# Designing an antibody Fv against an ImmA/IrrE family metallo-endopeptidase

The target is an ImmA/IrrE family metallo-endopeptidase from Corynebacterium sp. 13CS0277, possibly a single domain of it.

Target sequence: MGVRVAYNPQLPYKGLWVAERSMIVLRPHLHPVVERCTLAHELGHAACGHVSTPPAWLHARQEREADQYAARLLIPPDAYAAAEFDHGPHPGGIAKELGVTTHLVEVWRTLNRKDHP

Starting heavy (HC) and light (LC) chains, each numbered sequentially: VH: DVQLQESGPSLVKPSQTLSLTCSVTGDSVSIHQWSWIRKFPGNRLEYMGFVQSDGSVLYNPSLKSRISITRDTSKNQYYLDLNSVTTEDTATYYCANGSLSYWGQGTLVTVSA VL: DIVLTQSPATLSVTPGNSVSLSCRASQSIGRLLHWYQQKSHESPRLLIKYASMLESGIPSRFSGSGSGTDFTLSINSVETEDFGMYFCQQKKSNLRTFGGGTKLEIK

Here is the predicted structure of the unmutated complex.
Amino acid sequence: MGVRVAYNPQLPYKGLWVAERSMIVLRPHLHPVVERCTLAHELGHAACGHVSTPPAWLHARQEREADQYAARLLIPPDAYAAAEFDHGPHPGGIAKELGVTTHLVEVWRTLNRKDHP
Amino acid sequence: DVQLQESGPSLVKPSQTLSLTCSVTGDSVSIHQWSWIRKFPGNRLEYMGFVQSDGSVLYNPSLKSRISITRDTSKNQYYLDLNSVTTEDTATYYCANGSLSYWGQGTLVTVSA
Amino acid sequence: DIVLTQSPATLSVTPGNSVSLSCRASQSIGRLLHWYQQKSHESPRLLIKYASMLESGIPSRFSGSGSGTDFTLSINSVETEDFGMYFCQQKKSNLRTFGGGTKLEIK
């Protein structure tokens, strides 16, 4: 996927997708877990073909899709099952074992829940 | 910040029950999965079993009729009982959390007449 | 049971050189393989989880690779503190199993 990655210490965000340059920009010196999840999220924008400056009505959908992509990329179903078995349903323990943020664990759980009354 | 420590006898006679305690600090015995593992002379590791957060257990089939893993949530401890021991049960016994990321220091138990 | 076969049984290395340790599973375990180090008179220490994820606090000279049935632990520029036993362990089944271990010793 010809996507380039660059670092900018002045970036006000953790990461940014620059569609017109096929480039992801990251803030340097993030905690390794945060960087990994941020990169996966920005790769989600790239994979989905998201625009760099969406109108407000599209922004939330693009962020949700990028989060879903990152969760699928970083959390294999068998690894999740193994971690959940050890830690119970508590997202903090699962997130620590899988090396992701608790936010992405919750995104993954929402994607994979089939329960309803 | 999770710490586990094994305690119990270092010498057990054949045919008796080996009983060990794991004391846990920094986490709750009632919430997670907790394991026992042993290391034989010659460096072979054997996973013995676990107690799950809901109180259910899984035992290594090679030990099923002899092993019991229980817990006392008020003391934040869990236990290993191994019945009818033989000299082949001589090993270093470890307690560990479910993900096997935190281990006790281990306790050598010798089974000898 | 899922059998894990480690090779070689013993590996002698001069500090500063790099080594690779092998673990082979009797059936596919995906990436559900962990690596442990155990030095004399110590408890096992988790090094690598899920085949390639370095545990917090473990030096970056350690790395893991593989999936399915074939897995490798690599140590770049071995240090004298690295000698000891290395075990692989699978988490595919609820009944965990360990490999027989590889002894890393200084040549």
């Amino acid at each position: 996927m010809g996507v380039r990655v660059a670092y900018n210490p002045q970036l006000p965000y953790k990461g940014l997708w620059v569609a017109e340059r096929s480039m992801i920009v990251l803030r340097p010196h993030l905690h390794p877990v945060v960087e990994r999840c941020t990169l996966a999220h920005e790769l989600g924008h790239a994979a989905c073909g998201h625009v760099s400056t969406p109108p407000a009505w599209l922004h939330a959908r693009q962020e949700r899709e990028a989060d879903q992509y990152a969760a699928r990329l970083l959390i294999p179903p068998d690894a999740y099952a193994a971690a959940e078995f050890d830690h119970g349903p508590h997202p903090g323990g699962i997130a620590k074992e899988l090396g992701v943020t608790t936010h992405l664990v919750e995104v993954w759980r929402t994607l994979n829940r089939k329960d309803h009354p | 910040d999770v710490q586990l420590q094994e305690s119990g006898p270092s010498l057990v006679k054949p045919s008796q029950t080996l009983s060990l305690t794991c004391s846990v600090t920094g986490d709750s015995v009632s919430i997670h999965q907790w394991s026992w593992i042993r290391k034989f002379p010659g460096n072979r590791l054997e996973y013995m079993g676990f107690v799950q957060s809901d109180g259910s257990v899984l035992y290594n089939p090679s030990l099923k009729s002899r092993i019991s893993i229980t817990r006392d949530t008020s003391k934040n401890q869990y236990y290993l009982d191994l019945n009818s021991v033989t000299t082949e049960d001589t090993a270093t016994y470890y307690c560990a959390n479910g993900s096997l990321s935190y281990w006790g220091q281990g306790t050598l138990v010798t089974v000898s007449a | 049971d899922i059998v894990l076969t480690q090779s070689p049984a013993t590996l002698s290395v001069t500090p500063g050189n790099s080594v690779s340790l092998s673990c082979r599973a009797s059936q596919s375990i995906g990436r559900l393989l962990h690596w442990y180090q155990q030095k004399s008179h110590e408890s096992p220490r988790l090094l690598i989880k899920y085949a390639s994820m370095l545990e917090s606090g473990i030096p970056s000279r350690f790395s893991g690779s593989g999936s399915g049935t074939d897995f490798t632990l690599s140590i770049n520029s071995v240090e004298t503190e690295d000698f000891g036993m290395y075990f692989c362990q699978q988490k595919k089944s609820n009944l965990r199993t360990f490999g027989g271990g590889t002894k890393l010793e200084i040549k």

All structures and binding effects here are predicted by a model, not observed in experiments.

## The Glu97 edge and the Phe85 patch

LC Lys49Tyr is predicted to bind far worse than the starting design, our first reference. This framework lysine hydrogen-bonds to the backbone of the target's Glu97 (residues without HC or LC are the target's). With tyrosine the complex cannot be placed reliably, perhaps because a rigid ring cannot follow lysine's flexible reach.

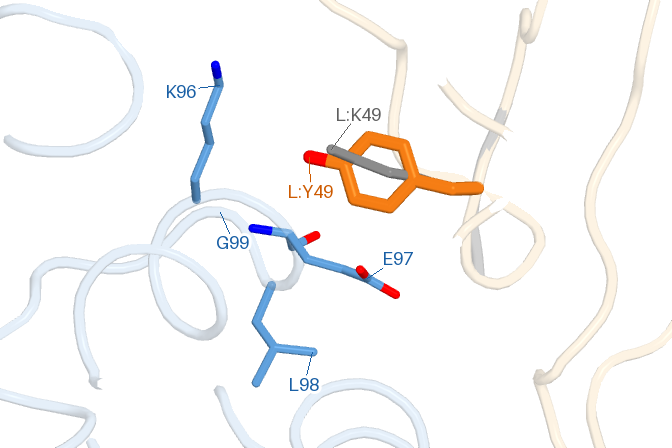
LC Lys49Tyr overlaid on the reference pose near Lys96, Glu97 and Leu98, with the old side chain gray, the new one orange and target residues blue. Each close-up shows one of several predicted models, with close polar atoms joined by dashes; the text follows the consensus of the predictions, so the two can differ.

HC Gln33Tyr ranks lower. In CDR-H1, the glutamine rests against Phe85 and shares a backbone hydrogen bond with Asp86. Tyrosine touches both residues but loses that bond, and the contacts of HC His32 with the His87 backbone and HC Gln52 with the Phe85 ring also go. The bulkier side chain probably displaces its neighbors.

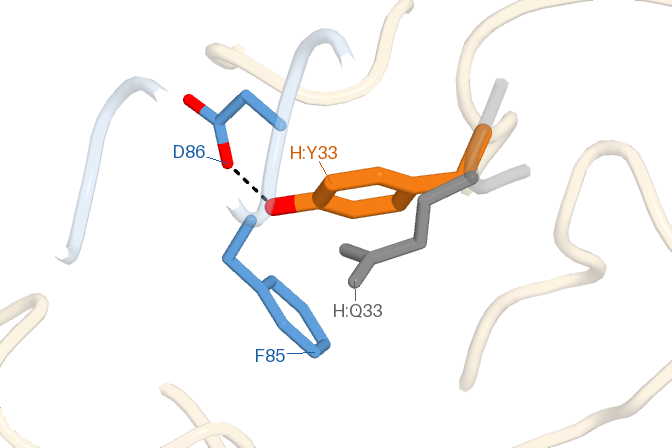
HC Gln33Tyr beside Phe85 and Asp86.

HC Phe50Tyr + LC Tyr50Asp + LC Arg96Pro gives a much poorer predicted binder. In the reference, HC Phe50 meets Phe85, LC Tyr50 covers Ala79, Glu97 and Leu98, and LC Arg96 forms a salt bridge with Asp86. No dependable pose emerges. An acid near Glu97 and a missing salt bridge are both plausible causes, but the edits cannot be separated.

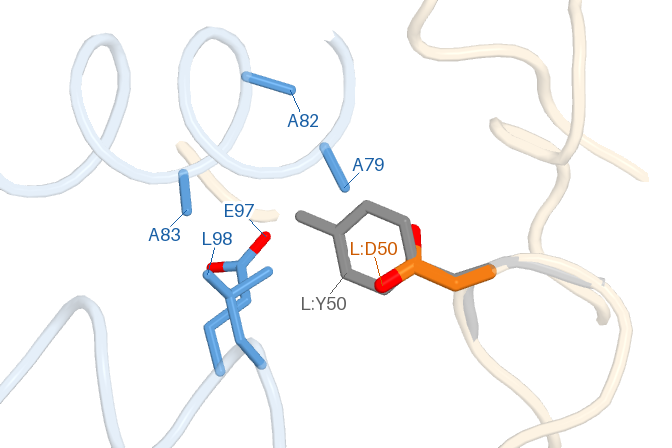
LC Tyr50Asp laid onto the reference pose near Ala79, Glu97 and Leu98.

HC Tyr102Val + LC Tyr50Phe + LC Lys91Asp also ranks far lower, with an uncertain binding mode. HC Tyr102 only grazes Lys96, whereas LC Tyr50 hydrogen-bonds to Glu97, and LC Lys91 engages Asp86 and the Ala82 backbone. Turning Asp86's positive partner negative is the likeliest problem, though this variant does not isolate it.

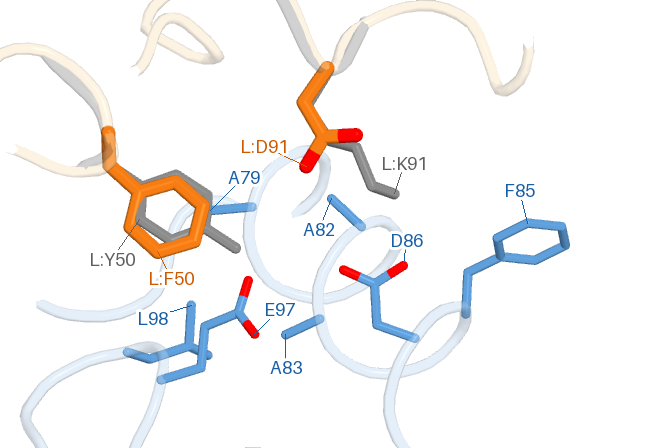
LC Tyr50Phe and LC Lys91Asp on the reference pose, with Ala82, Asp86 and Glu97.

## The light chain along the target's helices

LC Leu32Phe is expected to be a weaker binder. Both side chains lie against Asp78 and Ala79 from CDR-L1, and LC Arg31 even gains a contact with Pro76. The contacts do not explain the decline, though the ring may fit this helix surface less well.

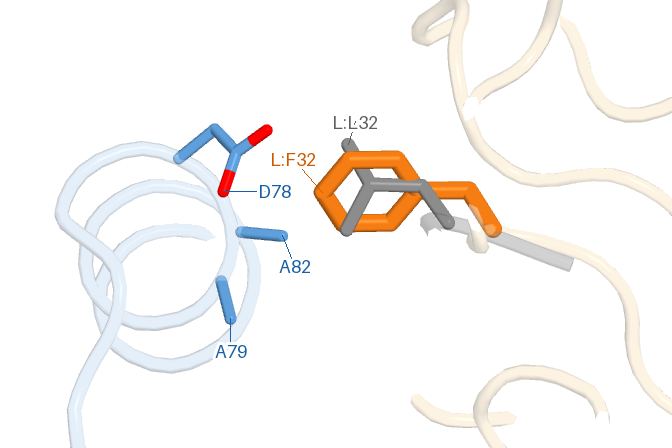
LC Leu32Phe next to Asp78, Ala79 and Ala82.

LC Lys91Arg is predicted to bind better and becomes the reference. This CDR-L3 position keeps its salt bridge to Asp86 and now leans on Ala82 instead of bonding to its backbone. HC Gln33 trades its Phe85 contact for a hydrogen bond to Asp86. Arginine's broad charged group may suit this arrangement around the carboxylate.

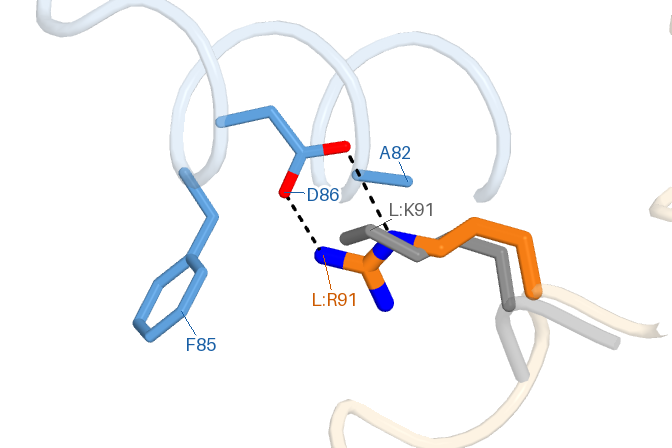
LC Lys91Arg with Ala82, Phe85 and Asp86.

LC Tyr50Trp ranks higher still and is carried forward. From CDR-L2, tryptophan covers Ala79, Glu97 and Leu98 as tyrosine did, but hydrogen-bonds to the Glu97 backbone instead of its side chain. LC Lys49 loses its own bond to that backbone, while HC Ser99 gains contact with Glu97. The larger ring plausibly buries more of this partly nonpolar surface.

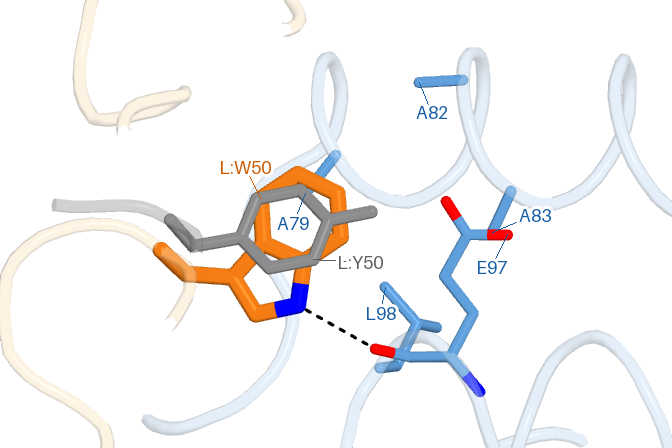
LC Tyr50Trp against Ala79, Glu97 and Leu98.

## The Phe85–His87 stretch and the rim

HC Phe50Tyr, now alone, is a poorer predicted binder. The CDR-H2 ring still meets Phe85, but HC His32 no longer rests on His87, and HC Gln33 loses its bond to Asp86. The added hydroxyl finds no target partner and may nudge these neighbors aside.

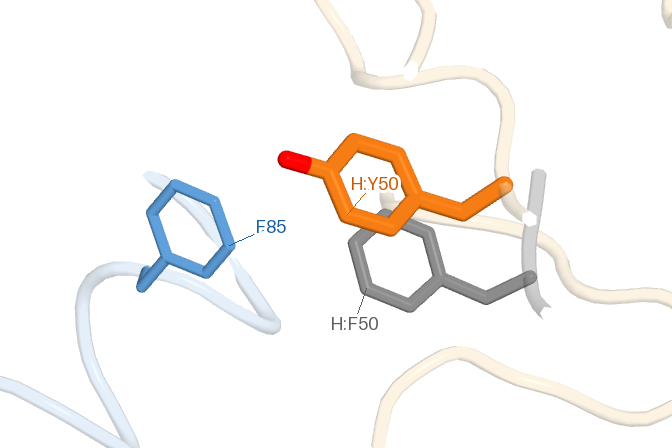
HC Phe50Tyr beside Phe85.

With LC Arg91Pro, the design is predicted to bind far worse and has no trustworthy pose. Proline cannot replace arginine's salt bridge to Asp86, and it may also distort the loop that lies over Ala82.

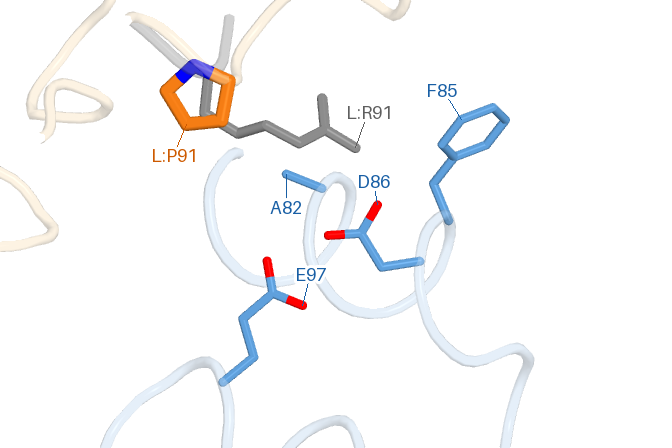
LC Arg91Pro laid onto the reference pose near Ala82 and Asp86.

LC Ser56Ala ranks about the same, so serine stays. It only brushes His31, Pro32 and Val33 from CDR-L2, while alanine settles against Pro32. This rim contact seems to matter little.

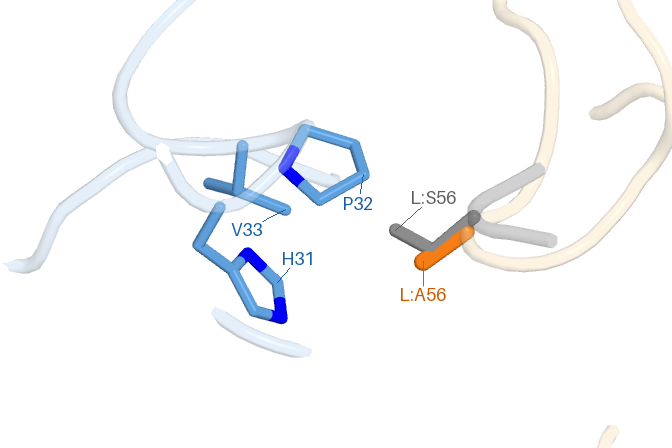
LC Ser56Ala near His31, Pro32 and Val33.

HC Gly98Asn is expected to be a much weaker binder. The CDR-H3 glycine scarcely reaches Asp86, whereas asparagine hydrogen-bonds to the Asp86 backbone and to His87. However, HC Gln52 loses both its bond and its packing with Phe85, and HC Gln33 switches from Asp86 to the Phe85 backbone. In this setting, the new bonds apparently cost more than they return.

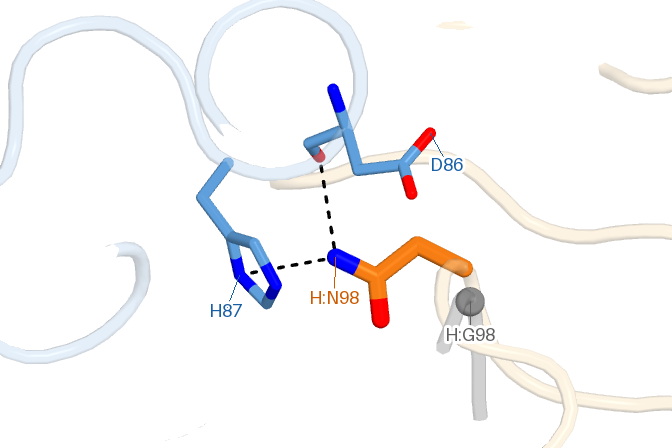
HC Gly98Asn with Asp86 and His87.

HC Gly98Asn + LC Gly30Asn + LC Arg91Lys is a better predicted binder, and all three edits enter the reference. The pose shifts, and HC Asn98 now simply rests against Asp86. LC Asn30 hydrogen-bonds to Asp78, which glycine hardly reached, and LC Lys91 gives up arginine's Ala82 contact but bridges both Asp86 and Glu97.

HC Gln33 now bonds to the backbone of Phe85 and Asp86, HC Leu58 reaches Phe85, and HC His32 leaves His87. No single edit can take the credit, and two of them run against earlier single-edit results. A side chain's value evidently depends on its surroundings.

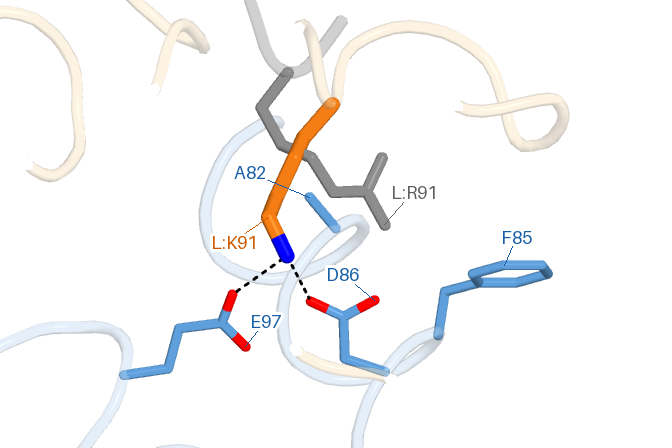
LC Arg91Lys with Ala82, Asp86 and Glu97.

## Packing around Ala79, Phe85 and Leu98

HC His32Asn + HC Ser53Asp + LC Trp50Leu ranks far lower, and its placement is unresolved. In the reference, HC His32 touches His90, HC Ser53 has no consistent partner, and LC Trp50 spans Ala79, Ala82, Glu97 and Leu98. Leucine offers less surface and no side-chain hydrogen bond, making it the main suspect, though the other edits may contribute.

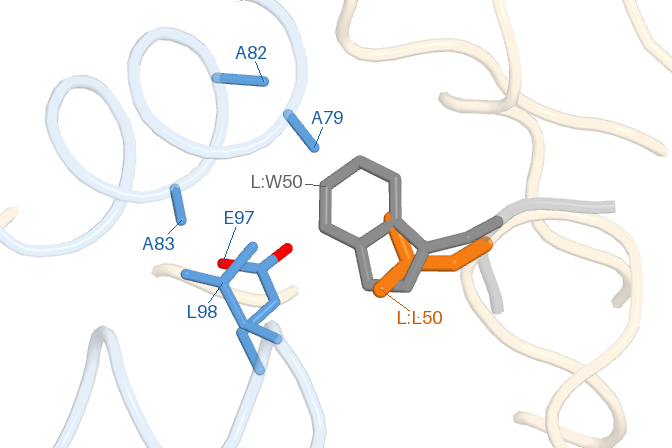
LC Trp50Leu on the reference pose near Ala79, Ala82, Glu97 and Leu98.

HC Leu58Phe is predicted to bind much worse. The CDR-H2 leucine sits against Phe85, and with phenylalanine no convincing complex forms. Since HC Phe50 and LC Asn94 also surround Phe85, there may be no room for a ring here.

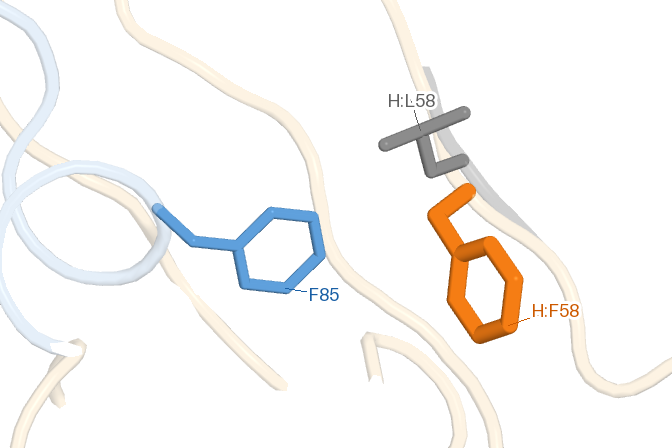
HC Leu58Phe overlaid on the reference pose beside Phe85.

LC Leu32Trp is a far poorer predicted binder, with no reliable pose. Leucine still lies on Asp78 and Ala79. Together with the earlier phenylalanine result, this suggests a space too tight for aromatic side chains.

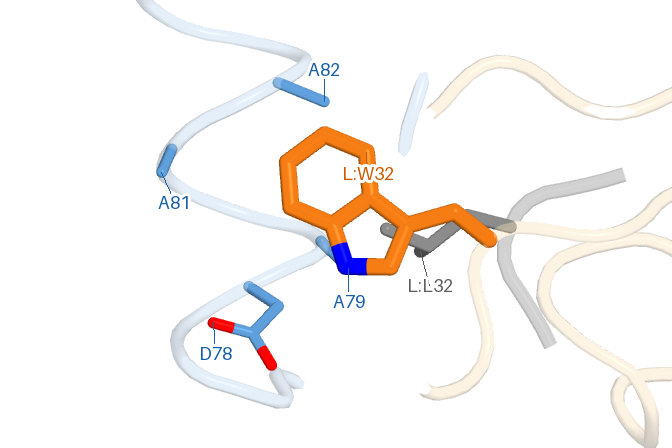
LC Leu32Trp laid onto the reference pose near Asp78, Ala79 and Ala82.

LC Asn94Phe leaves predicted binding essentially unchanged and is not kept. Both side chains touch Phe85 from CDR-L3, so a ring appears to be tolerated on this side without adding anything.

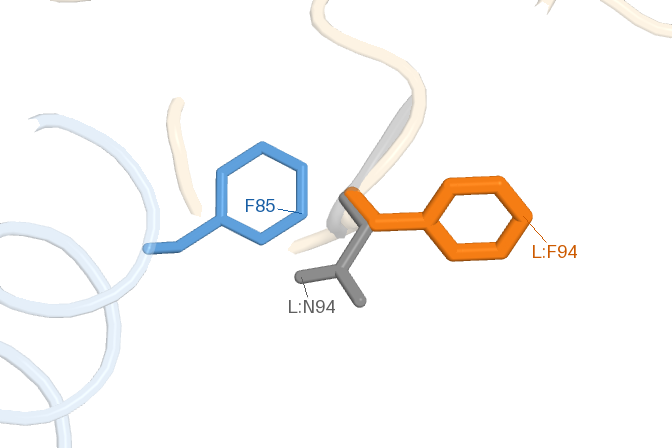
LC Asn94Phe beside Phe85.

HC Phe50Tyr + HC Tyr102Phe + LC Lys91Arg ranks lower. HC Tyr50 still meets Phe85, and LC Arg91 keeps both salt bridges, but HC Phe102 lacks the hydroxyl that bonded to Lys96. LC Lys92 gains a salt bridge to Asp78, while HC Ser99 leaves His87 and LC Lys49 stops packing against Glu97. The lost hydroxyl and HC Phe50Tyr, already unfavorable alone, may share the blame.

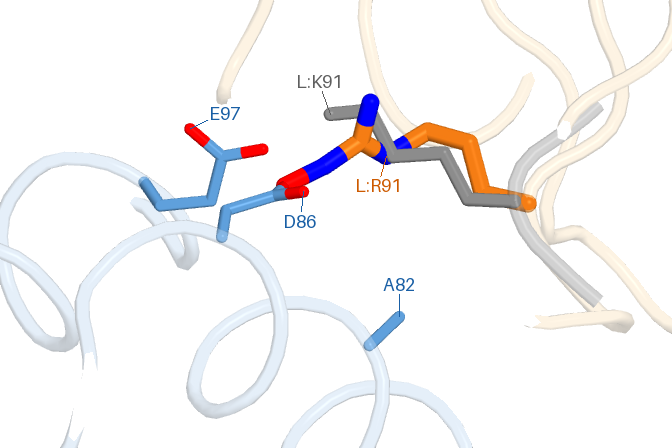
LC Lys91Arg with Ala82, Asp86 and Glu97.

LC Trp50Lys is expected to be a far weaker binder, and its pose is undetermined. Although Glu97 is acidic, tryptophan bonds to its backbone and also covers Ala79, Ala82 and Leu98. A slender, charged chain probably cannot replace that broad surface.

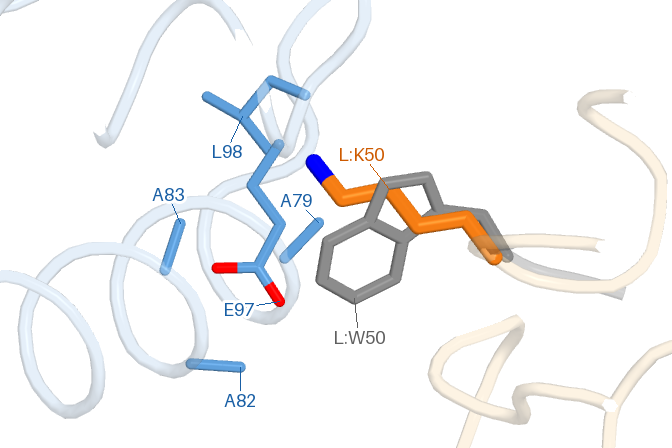
LC Trp50Lys on the reference pose near Ala79, Ala82, Glu97 and Leu98.

## What this target wants from a binder

The best design carries HC Gly98Asn + LC Gly30Asn + LC Tyr50Trp, with LC position 91 back to lysine. It is predicted to bind far better than the start, and its interface is modelled with confidence.

Final sequence: VH: DVQLQESGPSLVKPSQTLSLTCSVTGDSVSIHQWSWIRKFPGNRLEYMGFVQSDGSVLYNPSLKSRISITRDTSKNQYYLDLNSVTTEDTATYYCANNSLSYWGQGTLVTVSA VL: DIVLTQSPATLSVTPGNSVSLSCRASQSINRLLHWYQQKSHESPRLLIKWASMLESGIPSRFSGSGSGTDFTLSINSVETEDFGMYFCQQKKSNLRTFGGGTKLEIK

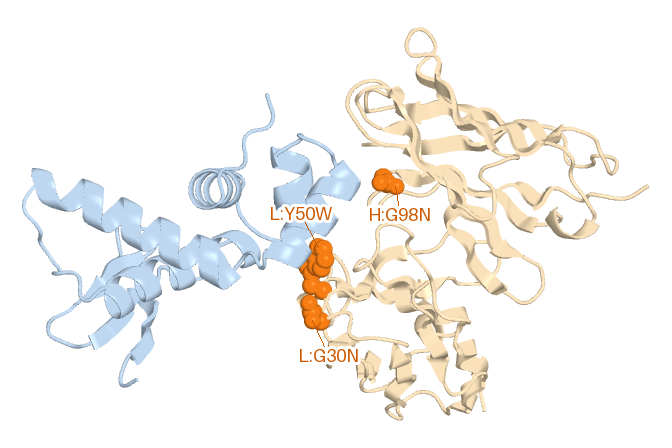
The final complex, with the target pale blue, the binder pale orange and side chains that differ from the start as orange spheres.

The predictions favor positive charge facing Asp86 and Glu97. LC position 91 suits lysine or arginine, depending on context, and LC Arg96 supplies another salt bridge to Asp86. They also favor tryptophan at LC position 50, covering Ala79, Ala82 and Leu98, with LC Lys49 beside it reaching the backbone of Lys96 and Glu97.

Around Phe85, the preferred side chains are HC Phe50 and HC Leu58, with HC Gln33 bonding to the target backbone. LC Leu32 suits the surface at Asp78 and Ala79. HC Asn98 and LC Asn30 are supported only as part of their joint change with LC Lys91, and the bond from HC Tyr102 to Lys96 may be worth preserving.

The predictions disfavor aromatic rings at LC positions 32 and 49 and HC positions 33 and 58, tyrosine at HC position 50, lysine at LC position 50 and proline at LC position 91. Acids facing Asp86 or Glu97 also look unfavorable, though they were tried only alongside other edits.